Scientist: Which surface of this bacterial molybdenum cofactor carrier does the binder cover? Here are the sequences.

Target: MIISGGQSGVDRAALDFALKHRISCGGWCPLGRMAEDGKIPDRYPLKETESEDPSFRTRKNIEDSDGSLIIYSHEMDEGTRYTLQYAKKEMKPVYLIGLKDGINLGEFKLWIEINHIKTLNVAGPRESSDEGIYGFALNVLKELFK

Starting minibinder: MEEEREELDIREVKLERYLQIARFLIEILKRRERDGKDEDGEGKIVNRKAIKFLRMLEKMLIEIEEAVRRIRRKREEEQ

Structure prediction before any mutation:
């Protein structure tokens, strides 16, 4: 199962990828389904937190997951850094893929197996913070879920 | 400053992943040794050498991780 916060960029790419490939998906989004590109369309099966503050949905998605996949380009934005910091605080597994890292499918599959991941939180920058990250995240997910 | 801290956080996460994999492989090899009663002597020697190597690698990764955490702590104190 793939979950995300529904924001533009990496979050949206994870949900679009899951829906296209008929992978179970969901997650939490802010109250009002707010994202930088407008209201998150109802086709994305997200639950709303009690707050418009994105940090609430970020915490809930980490807590509901078995681990987090963080996709970024050269650097993380503030929300992505918060995801990393909170996941570390909660001792939740994290798998990082940056633009320069390449994709190691065997390592990713071992990470999934070792940490018993059934529900994967997918996080990364919003599109305004990292132009083109949506397309990059789609390509990463295609490689990881062959 | 924020970029440098982010790089240290990324390195810590990657080191932790390598540690997880090393420990997992050690456990697989230990289970194989326990269950593989009819292995030839060369096979058992190779398994023991592999476990010894992975334990040494695990120790090295722990030391590197501690060094990275020390560097991060020191830079946070300078701010």
């Amino acid at each position: 199962m793939i979950i995300s916060g529904g924001q533009s960029g990496v979050d949206r790419a994870a949900l679009d990828f899951a829906l296209k490939h008929r992978i179970s998906c969901g997650g939490w989004c802010p109250l009002g389904r707010m994202a930088e590109d407008g209201k998150i369309p109802d086709r994305y099966p997200l639950k709303e937190t009690e707050s418009e503050d994105p940090s609430f949905r970020t915490r809930k998605n980490i807590e509901d997951s078995d681990g987090s996949l963080i996709i970024y380009s050269h650097e993380m934005d503030e929300g992505t850094r918060y995801t990393l910091q909170y996941a570390k605080k909660e001792m939740k597994p994290v798998y990082l893929i940056g633009l320069k890292d390449g994709i190691n499918l065997g390592e990713f599959k071992l990470w999934i197996e070792i940490n018993h991941i059934k529900t994967l939180n997918v996080a990364g920058p919003r599109e305004s913070s990292d132009e083109g990250i949506y397309g990059f995240a789609l390509n990463v997910l295609k490689e990881l879920f062959k | 400053m924020e970029e440098e801290r982010e790089e240290l956080d990324i390195r810590e996460v990657k080191l932790e992943r390598y540690l997880q994999i090393a420990r997992f492989l050690i456990e697989i090899l230990k289970r194989r040794e326990r269950d593989g009663k009819d292995e030839d002597g060369e096979g058992k020697i190779v398994n023991r050498k592999a476990i010894k190597f992975l334990r040494m690698l695990e120790k090295m990764l722990i030391e590197i991780e501690e060094a990275v955490r020390r560097i991060r702590r020191k830079r946070e104190e300078e701010q």

Colleague: The binder's first helix lies across exposed strand residues, including the target's Val94 and Leu96. Target helices flank them, with Arg81 and Lys88 on one side and Glu107, Trp111 and Ile114 on the other. All the structures and binding outcomes we discuss are computed, and none is measured.

Scientist: Take a binder mutant with alanine in place of Glu66, which has no lasting target contact on the second helix.

Colleague: The predicted effect is neutral. Alanine makes no contact either, though the binder's Ile21 now rests against the target's Ile114.

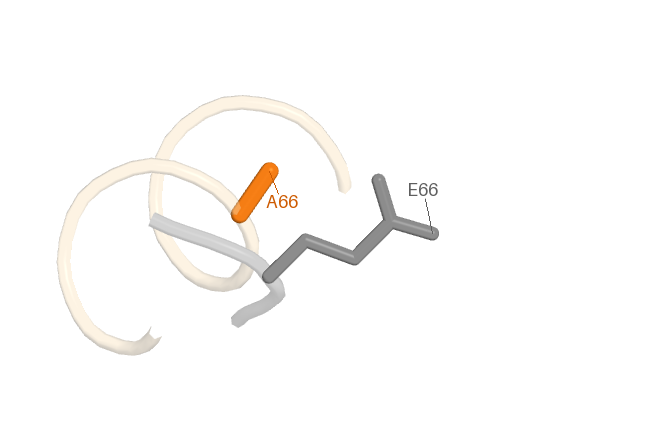
Alanine in place of Glu66, with no target residue nearby; close-ups show old side chains gray, new ones orange and target residues blue. Here and below, any dashes link polar atoms that lie close in one sampled model; only those that persist from model to model count as bonds in the text.

Scientist: What about asparagine in place of Asp9 and lysine in place of Val13? Asp9 forms a salt bridge with the target's Lys88, and Val13 sits against Lys88, Val94 and Leu96.

Colleague: That is expected to hurt badly, and no reliable binding arrangement emerges. Removing a negative charge and adding a positive one beside Lys88 probably clashes with that patch.

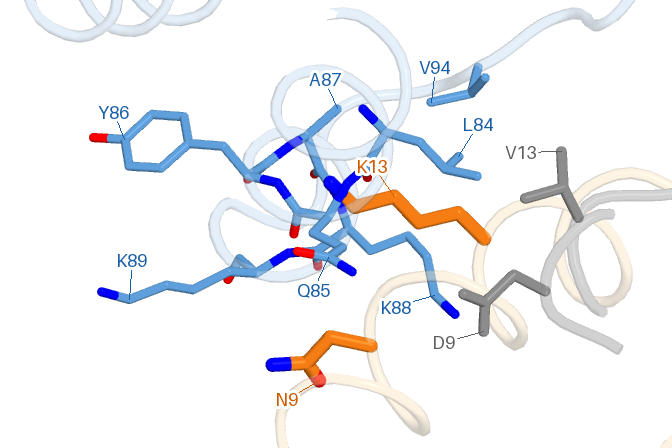
Lysine at 13 and asparagine at 9, overlaid on the earlier pose near target Lys88 and Val94.

Scientist: And methionine in place of Arg17, with tryptophan in place of Ile21? Arg17 lies against the target's Tyr95 and Trp111 and pairs with Glu107. Ile21 grazes Glu107 and Ile114.

Colleague: It comes out behind in the prediction, with an uncertain placement. Methionine cannot form the salt bridge, and tryptophan may be too bulky.

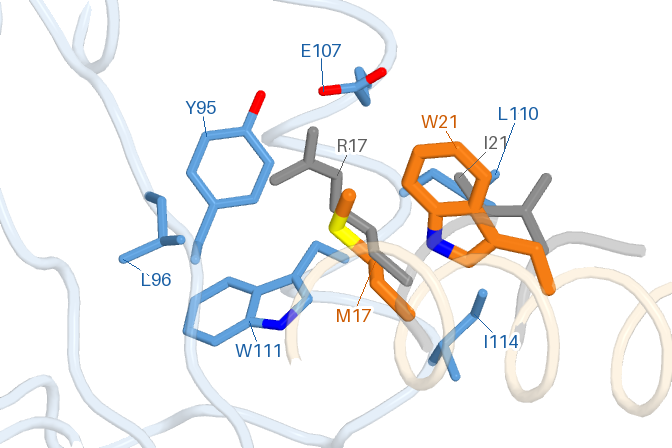
Methionine at 17 and tryptophan at 21, near target Tyr95, Glu107 and Trp111.

Scientist: Histidine in place of Arg5, which just brushes the target's Gln85?

Colleague: The prediction is level. Histidine makes no lasting contact, so that touch seems dispensable.

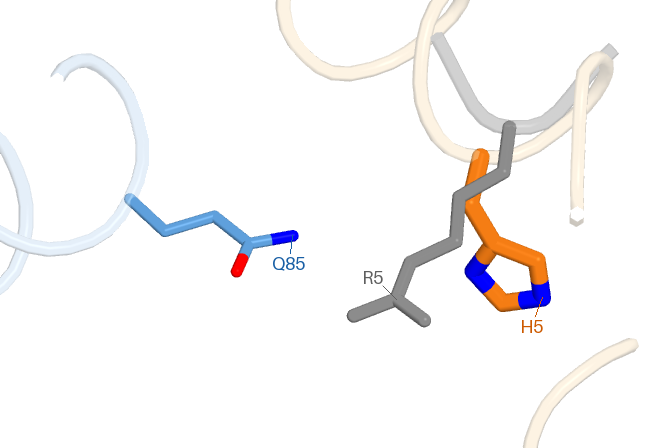
Histidine in place of Arg5, near target Gln85.

Scientist: Consider tryptophan in place of Glu12, histidine in place of Lys14, lysine in place of Gln20 and leucine in place of Ile21. Glu12 pairs with the target's Lys88 and Lys14 with Asp101. Gln20 hydrogen-bonds to Asn115, and Ile21 grazes Glu107 and Ile114.

Colleague: This mutant is far inferior by the score and cannot be placed reliably. Disturbing several polar links together may be too much, but no single mutation can be blamed.

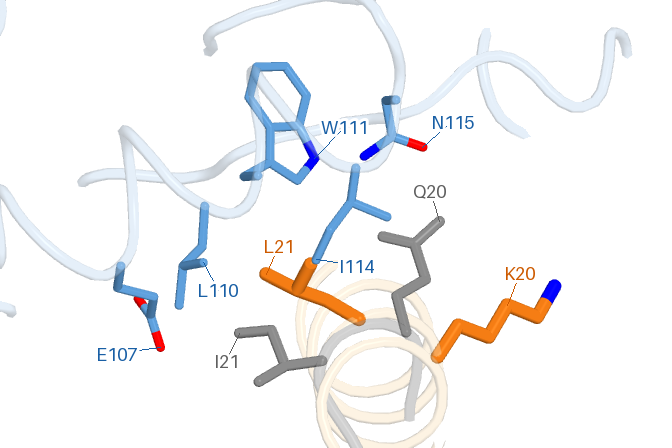
Leucine at 21 and lysine at 20, overlaid on the earlier pose near target Ile114 and Asn115.

Scientist: How about leucine in place of both Ile10 and Val13? Ile10 touches the target's Tyr72, Met76 and Leu96, while Val13 touches Lys88, Val94 and Leu96.

Colleague: The predicted effect is strongly negative, leaving no trustworthy complex. Both positions stay hydrophobic, so shape probably matters: leucine branches farther from the backbone and is larger than valine.

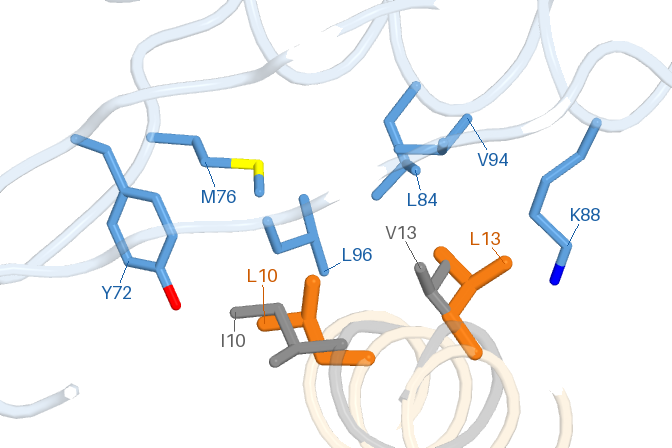
Leucines at 10 and 13, near target Met76, Val94 and Leu96.

Scientist: Then threonine in place of that same Val13, with isoleucine in place of Val68, which has no target partner?

Colleague: It comes out ahead in the prediction and becomes the working design. Thr13 contacts the target's Leu84, Val94 and Leu96, while Ile68 makes no contact. The target's Lys88 exchanges the binder's Asp9 for Glu16 as a partner and is no longer close to the binder's like-charged Arg72. Threonine's valine-like shape plausibly fits here, though neither mutation is tested alone.

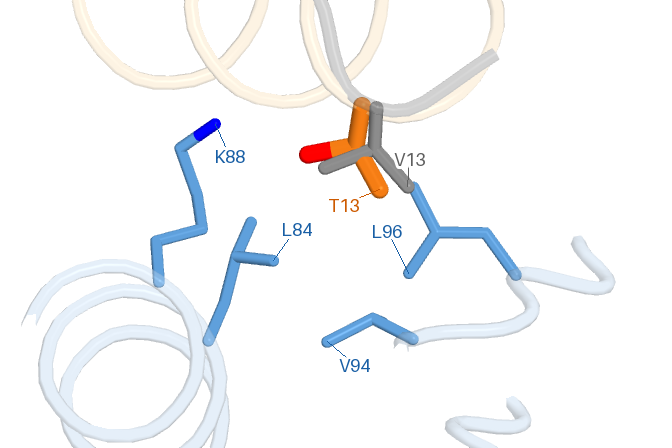
Threonine in place of Val13, near target Leu84, Lys88, Val94 and Leu96.

Scientist: Aspartate in place of Arg17 and tyrosine in place of Gln20? Arg17 holds the target's Tyr95, Trp111 and Glu107. Gln20 touches Ile114 and hydrogen-bonds to Asn115.

Colleague: The mutant falls far behind in the prediction, with no dependable pose. Aspartate would likely repel Glu107 and lacks arginine's reach, and tyrosine may disrupt the hydrogen bond.

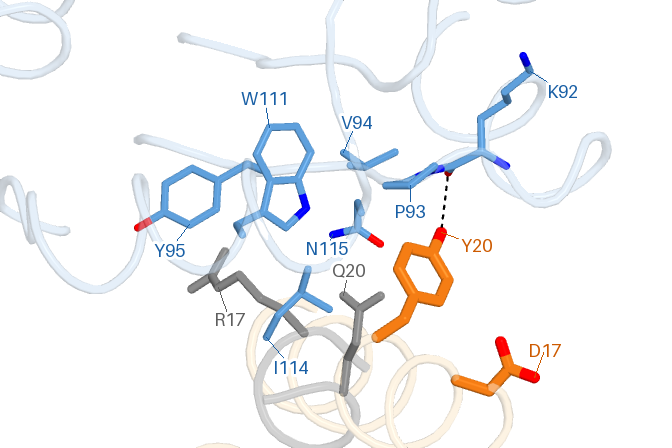
Aspartate at 17 and tyrosine at 20, near target Tyr95, Trp111 and Asn115.

Scientist: Tyrosine in place of Glu16, which pairs with the target's Lys88?

Colleague: That is expected to hurt. Tyrosine finds no steady partner, and although the binder's Asp9 returns to Lys88, that apparently does not compensate.

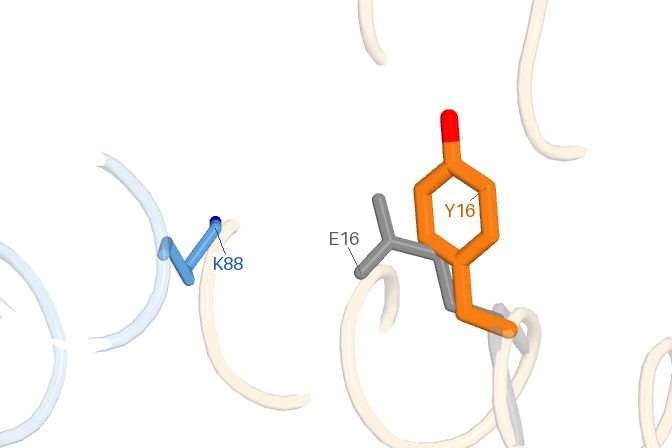
Tyrosine in place of Glu16, near target Lys88.

Scientist: Serine in place of Lys14 and methionine in place of Phe24? Lys14 touches the target's Leu96 and pairs with Asp101, and Phe24 covers Leu110 and Ile114.

Colleague: By the score it is much inferior, and its placement is unresolved. Flexible methionine may cover that hydrophobic patch less well than a ring, but serine could also contribute.

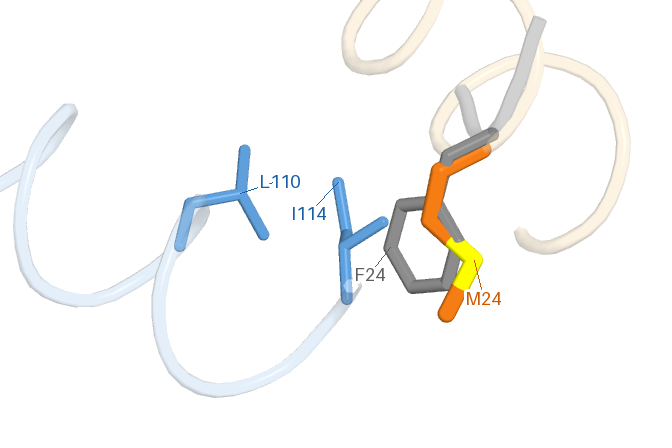
Methionine in place of Phe24, near target Leu110 and Ile114.

Scientist: What of serine in place of Glu12, another partner of the target's Lys88, and tyrosine in place of Lys14, beside Leu96 and Asp101?

Colleague: The predicted effect is negative. Ser12 hydrogen-bonds to Lys88, and Tyr14 lies against Leu96 and hydrogen-bonds to Asp101. The binder's Arg17 gains a hydrogen bond to Leu96's backbone, but its Glu2 loses the target's Arg81. Weaker charge pairing may outweigh the new bonds.

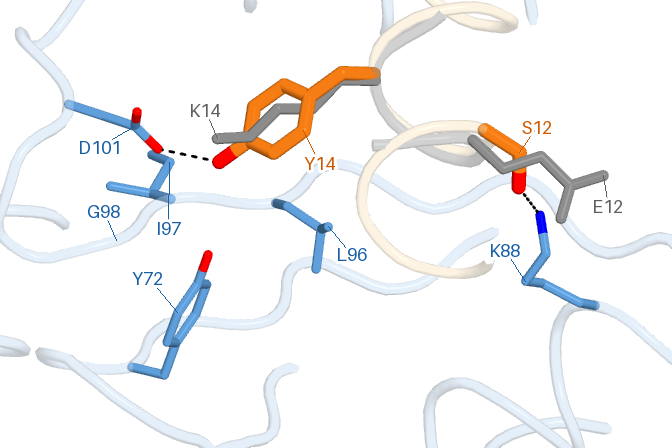
Serine at 12 and tyrosine at 14, near target Lys88, Leu96 and Asp101.

Scientist: Leucine in place of Asp9 and histidine in place of Ala50? Asp9 now only skims the target's Leu84, Gln85 and Lys88, and Ala50 has no target contact.

Colleague: This is expected to help, and both mutations enter the working design. Leu9 nestles against all three residues, while His50 touches none. Hydrophobic contact with Leu84 and the carbon chains of its neighbors is the likely gain, though histidine's share is unknown.

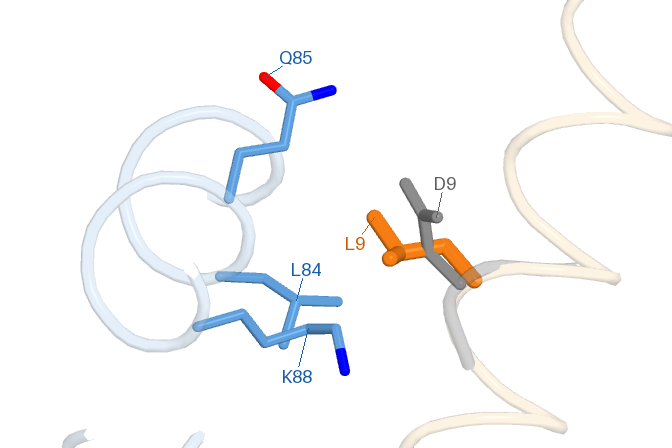
Leucine in place of Asp9, near target Leu84, Gln85 and Lys88.

Scientist: Tyrosine in place of both Lys14 and Glu16, the partners of the target's Asp101 and Lys88?

Colleague: It is inferior by the score. Tyr14 again contacts Leu96 and Asp101, and Tyr16 has no partner. The binder's Arg75 also approaches the like-charged Lys88. Losing Glu16 could be enough to explain it, given the earlier single mutant.

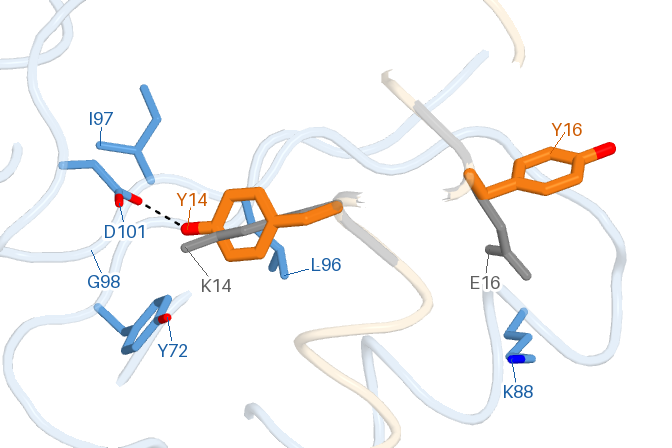
Tyrosines at 14 and 16, near target Lys88, Leu96 and Asp101.

Scientist: And just asparagine in place of Lys14, which touches the target's Leu96 and pairs with Asp101?

Colleague: The predicted effect is positive, so the working design takes it. Asn14 only brushes Leu96, and the salt bridge is gone. The contacts don't explain the gain, but they suggest that bridge is unnecessary.

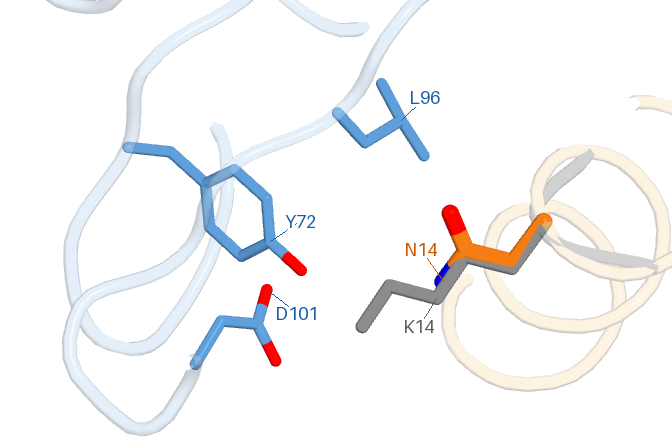
Asparagine in place of Lys14, near target Tyr72, Leu96 and Asp101.

Scientist: Isoleucine in place of Glu6? The glutamate pairs with the target's Arg81, touches Met76 and hydrogen-bonds to its backbone.

Colleague: The prediction is essentially unchanged, so the working design stays. Ile6 leans on Arg81, the binder's Glu2 takes over the salt bridge, and Leu9 firms up against the target's Gln85. Gains and losses seem to cancel.

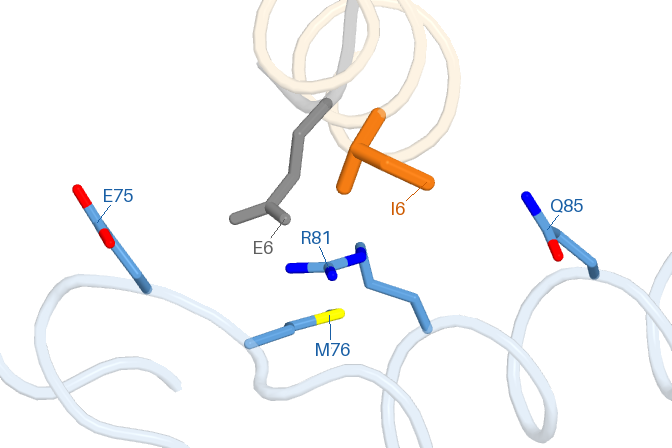
Isoleucine in place of Glu6, near target Met76 and Arg81.

Scientist: Suppose isoleucine in place of Glu6 comes with lysine in place of Tyr18, valine in place of Ile21 and valine in place of Leu61. Tyr18 grazes the target's Glu107, Ile21 rests on it, and Leu61 has no target contact.

Colleague: That is superior by the score, and all four carry forward. Ile6 lies against the target's Arg81 and Gln85. Lys18 and Val21 touch the Glu107 area only lightly, and Val61 makes no contact. The binder's Arg17 now presses against Glu107, while Ile10 loses the target's Tyr72. Since Ile6 alone is neutral, the others probably contribute, perhaps by making room for Arg17 or adding positive charge near Glu107.

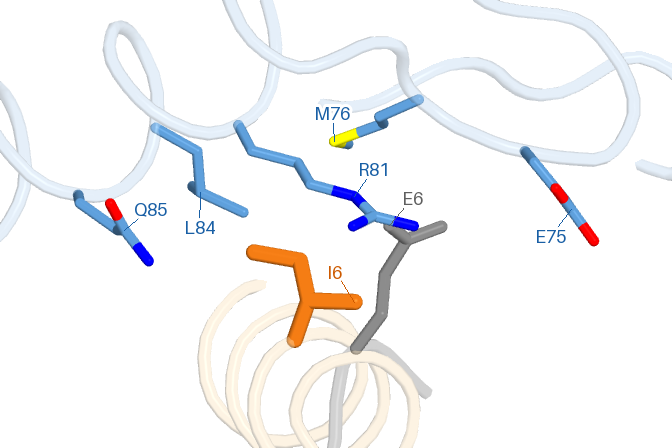
Isoleucine in place of Glu6 in the combined mutant, near target Arg81 and Gln85.

Scientist: Leucine in place of Phe53 and glutamate in place of Arg70, both without target partners on the second helix?

Colleague: The prediction is a tie. Neither new side chain engages the target, which probably explains it.

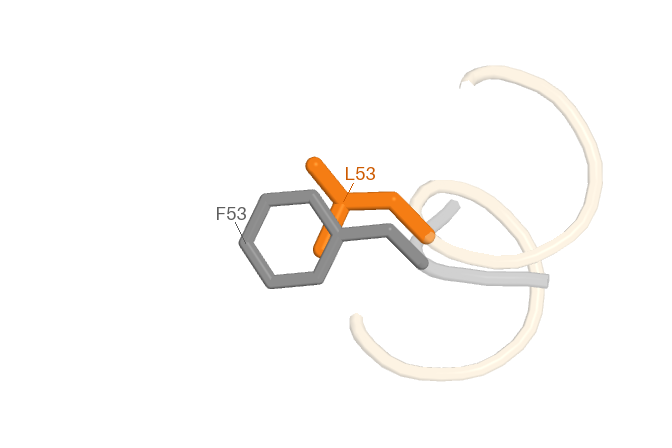
Leucine in place of Phe53, with no target residue nearby.

Scientist: Glutamate in place of Lys49, also without a target partner?

Colleague: It is expected to make little difference. The reversed charge stays out of contact.

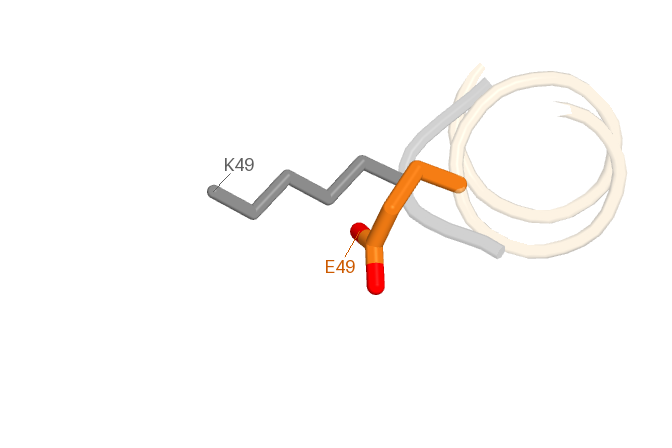
Glutamate in place of Lys49, with no target residue nearby.

Scientist: Take asparagine in place of Ile10, methionine in place of Glu12, valine in place of Thr13 and isoleucine in place of Val21. Ile10 touches the target's Met76 and Leu96, Glu12 pairs with Lys88, and Thr13 sits on Val94 and Leu96. Val21 skims Glu107, Leu110 and Ile114.

Colleague: It comes out behind in the prediction. Asn10 keeps only Leu96, Met12 hardly reaches Lys88, and Val13 retains threonine's contacts. Ile21 rests on Glu107 while Arg17 loosens against it. The lost hydrophobic contact and salt bridge are plausible causes.

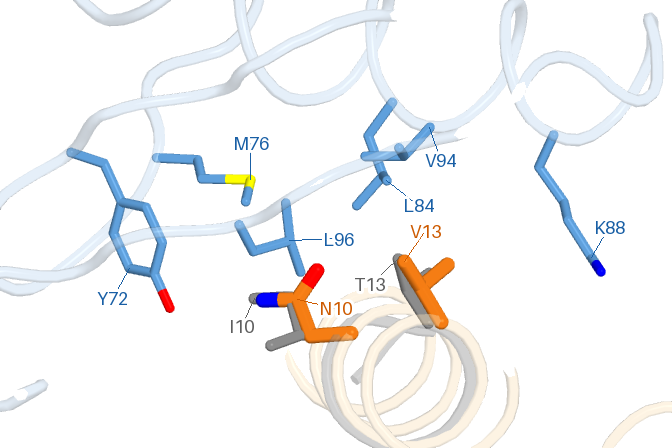
Asparagine at 10 and valine at 13, near target Met76, Val94 and Leu96.

Scientist: Which design is best overall?

Colleague: The working design with Ile6, Leu9, Thr13, Asn14, Lys18, Val21, His50, Val61 and Ile68. It comes out far ahead of the start in the prediction, with a confidently modelled interface.

Final sequence: MEEERIELLIRETNLERKLQVARFLIEILKRRERDGKDEDGEGKIVNRKHIKFLRMLEKMVIEIEEAIRRIRRKREEEQ

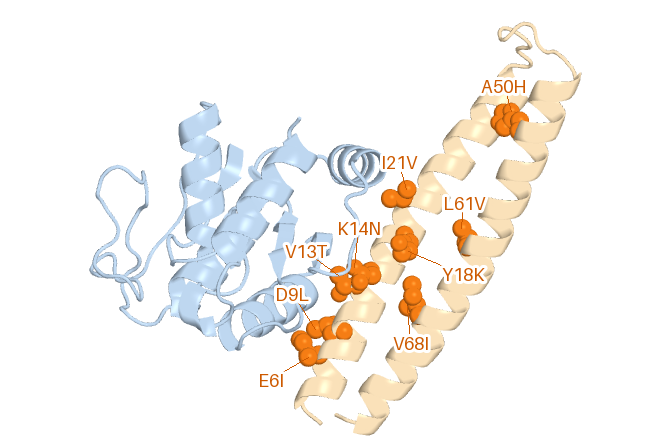
The final complex, with the target pale blue, the binder pale orange and changed side chains as orange spheres.

Scientist: So what does this target want from a binder?

Colleague: The predictions favor one helix carrying hydrophobic contacts edged by charge pairs. The binder's Leu9 covers the target's Leu84, Ile10 covers Met76 and Leu96, and Phe24 covers Leu110 and Ile114. Position 13 suits a small branched residue such as threonine, over Val94 and Leu96.

They also favor binder glutamates at 12 and 16 for the target's Lys88, arginine at 17 for Glu107 and the neighboring aromatic rings, and glutamine at 20 for Asn115. Asparagine is preferred to lysine at 14, position 6 accepts glutamate or isoleucine, and the second-helix positions tried are tolerant.

The predictions argue against longer side chains at 13, leucine or asparagine at 10, and giving up the charges at 12, 16 or 17. Much of that rests on combined mutations, and among those warnings only the one for Glu16 comes from a single change.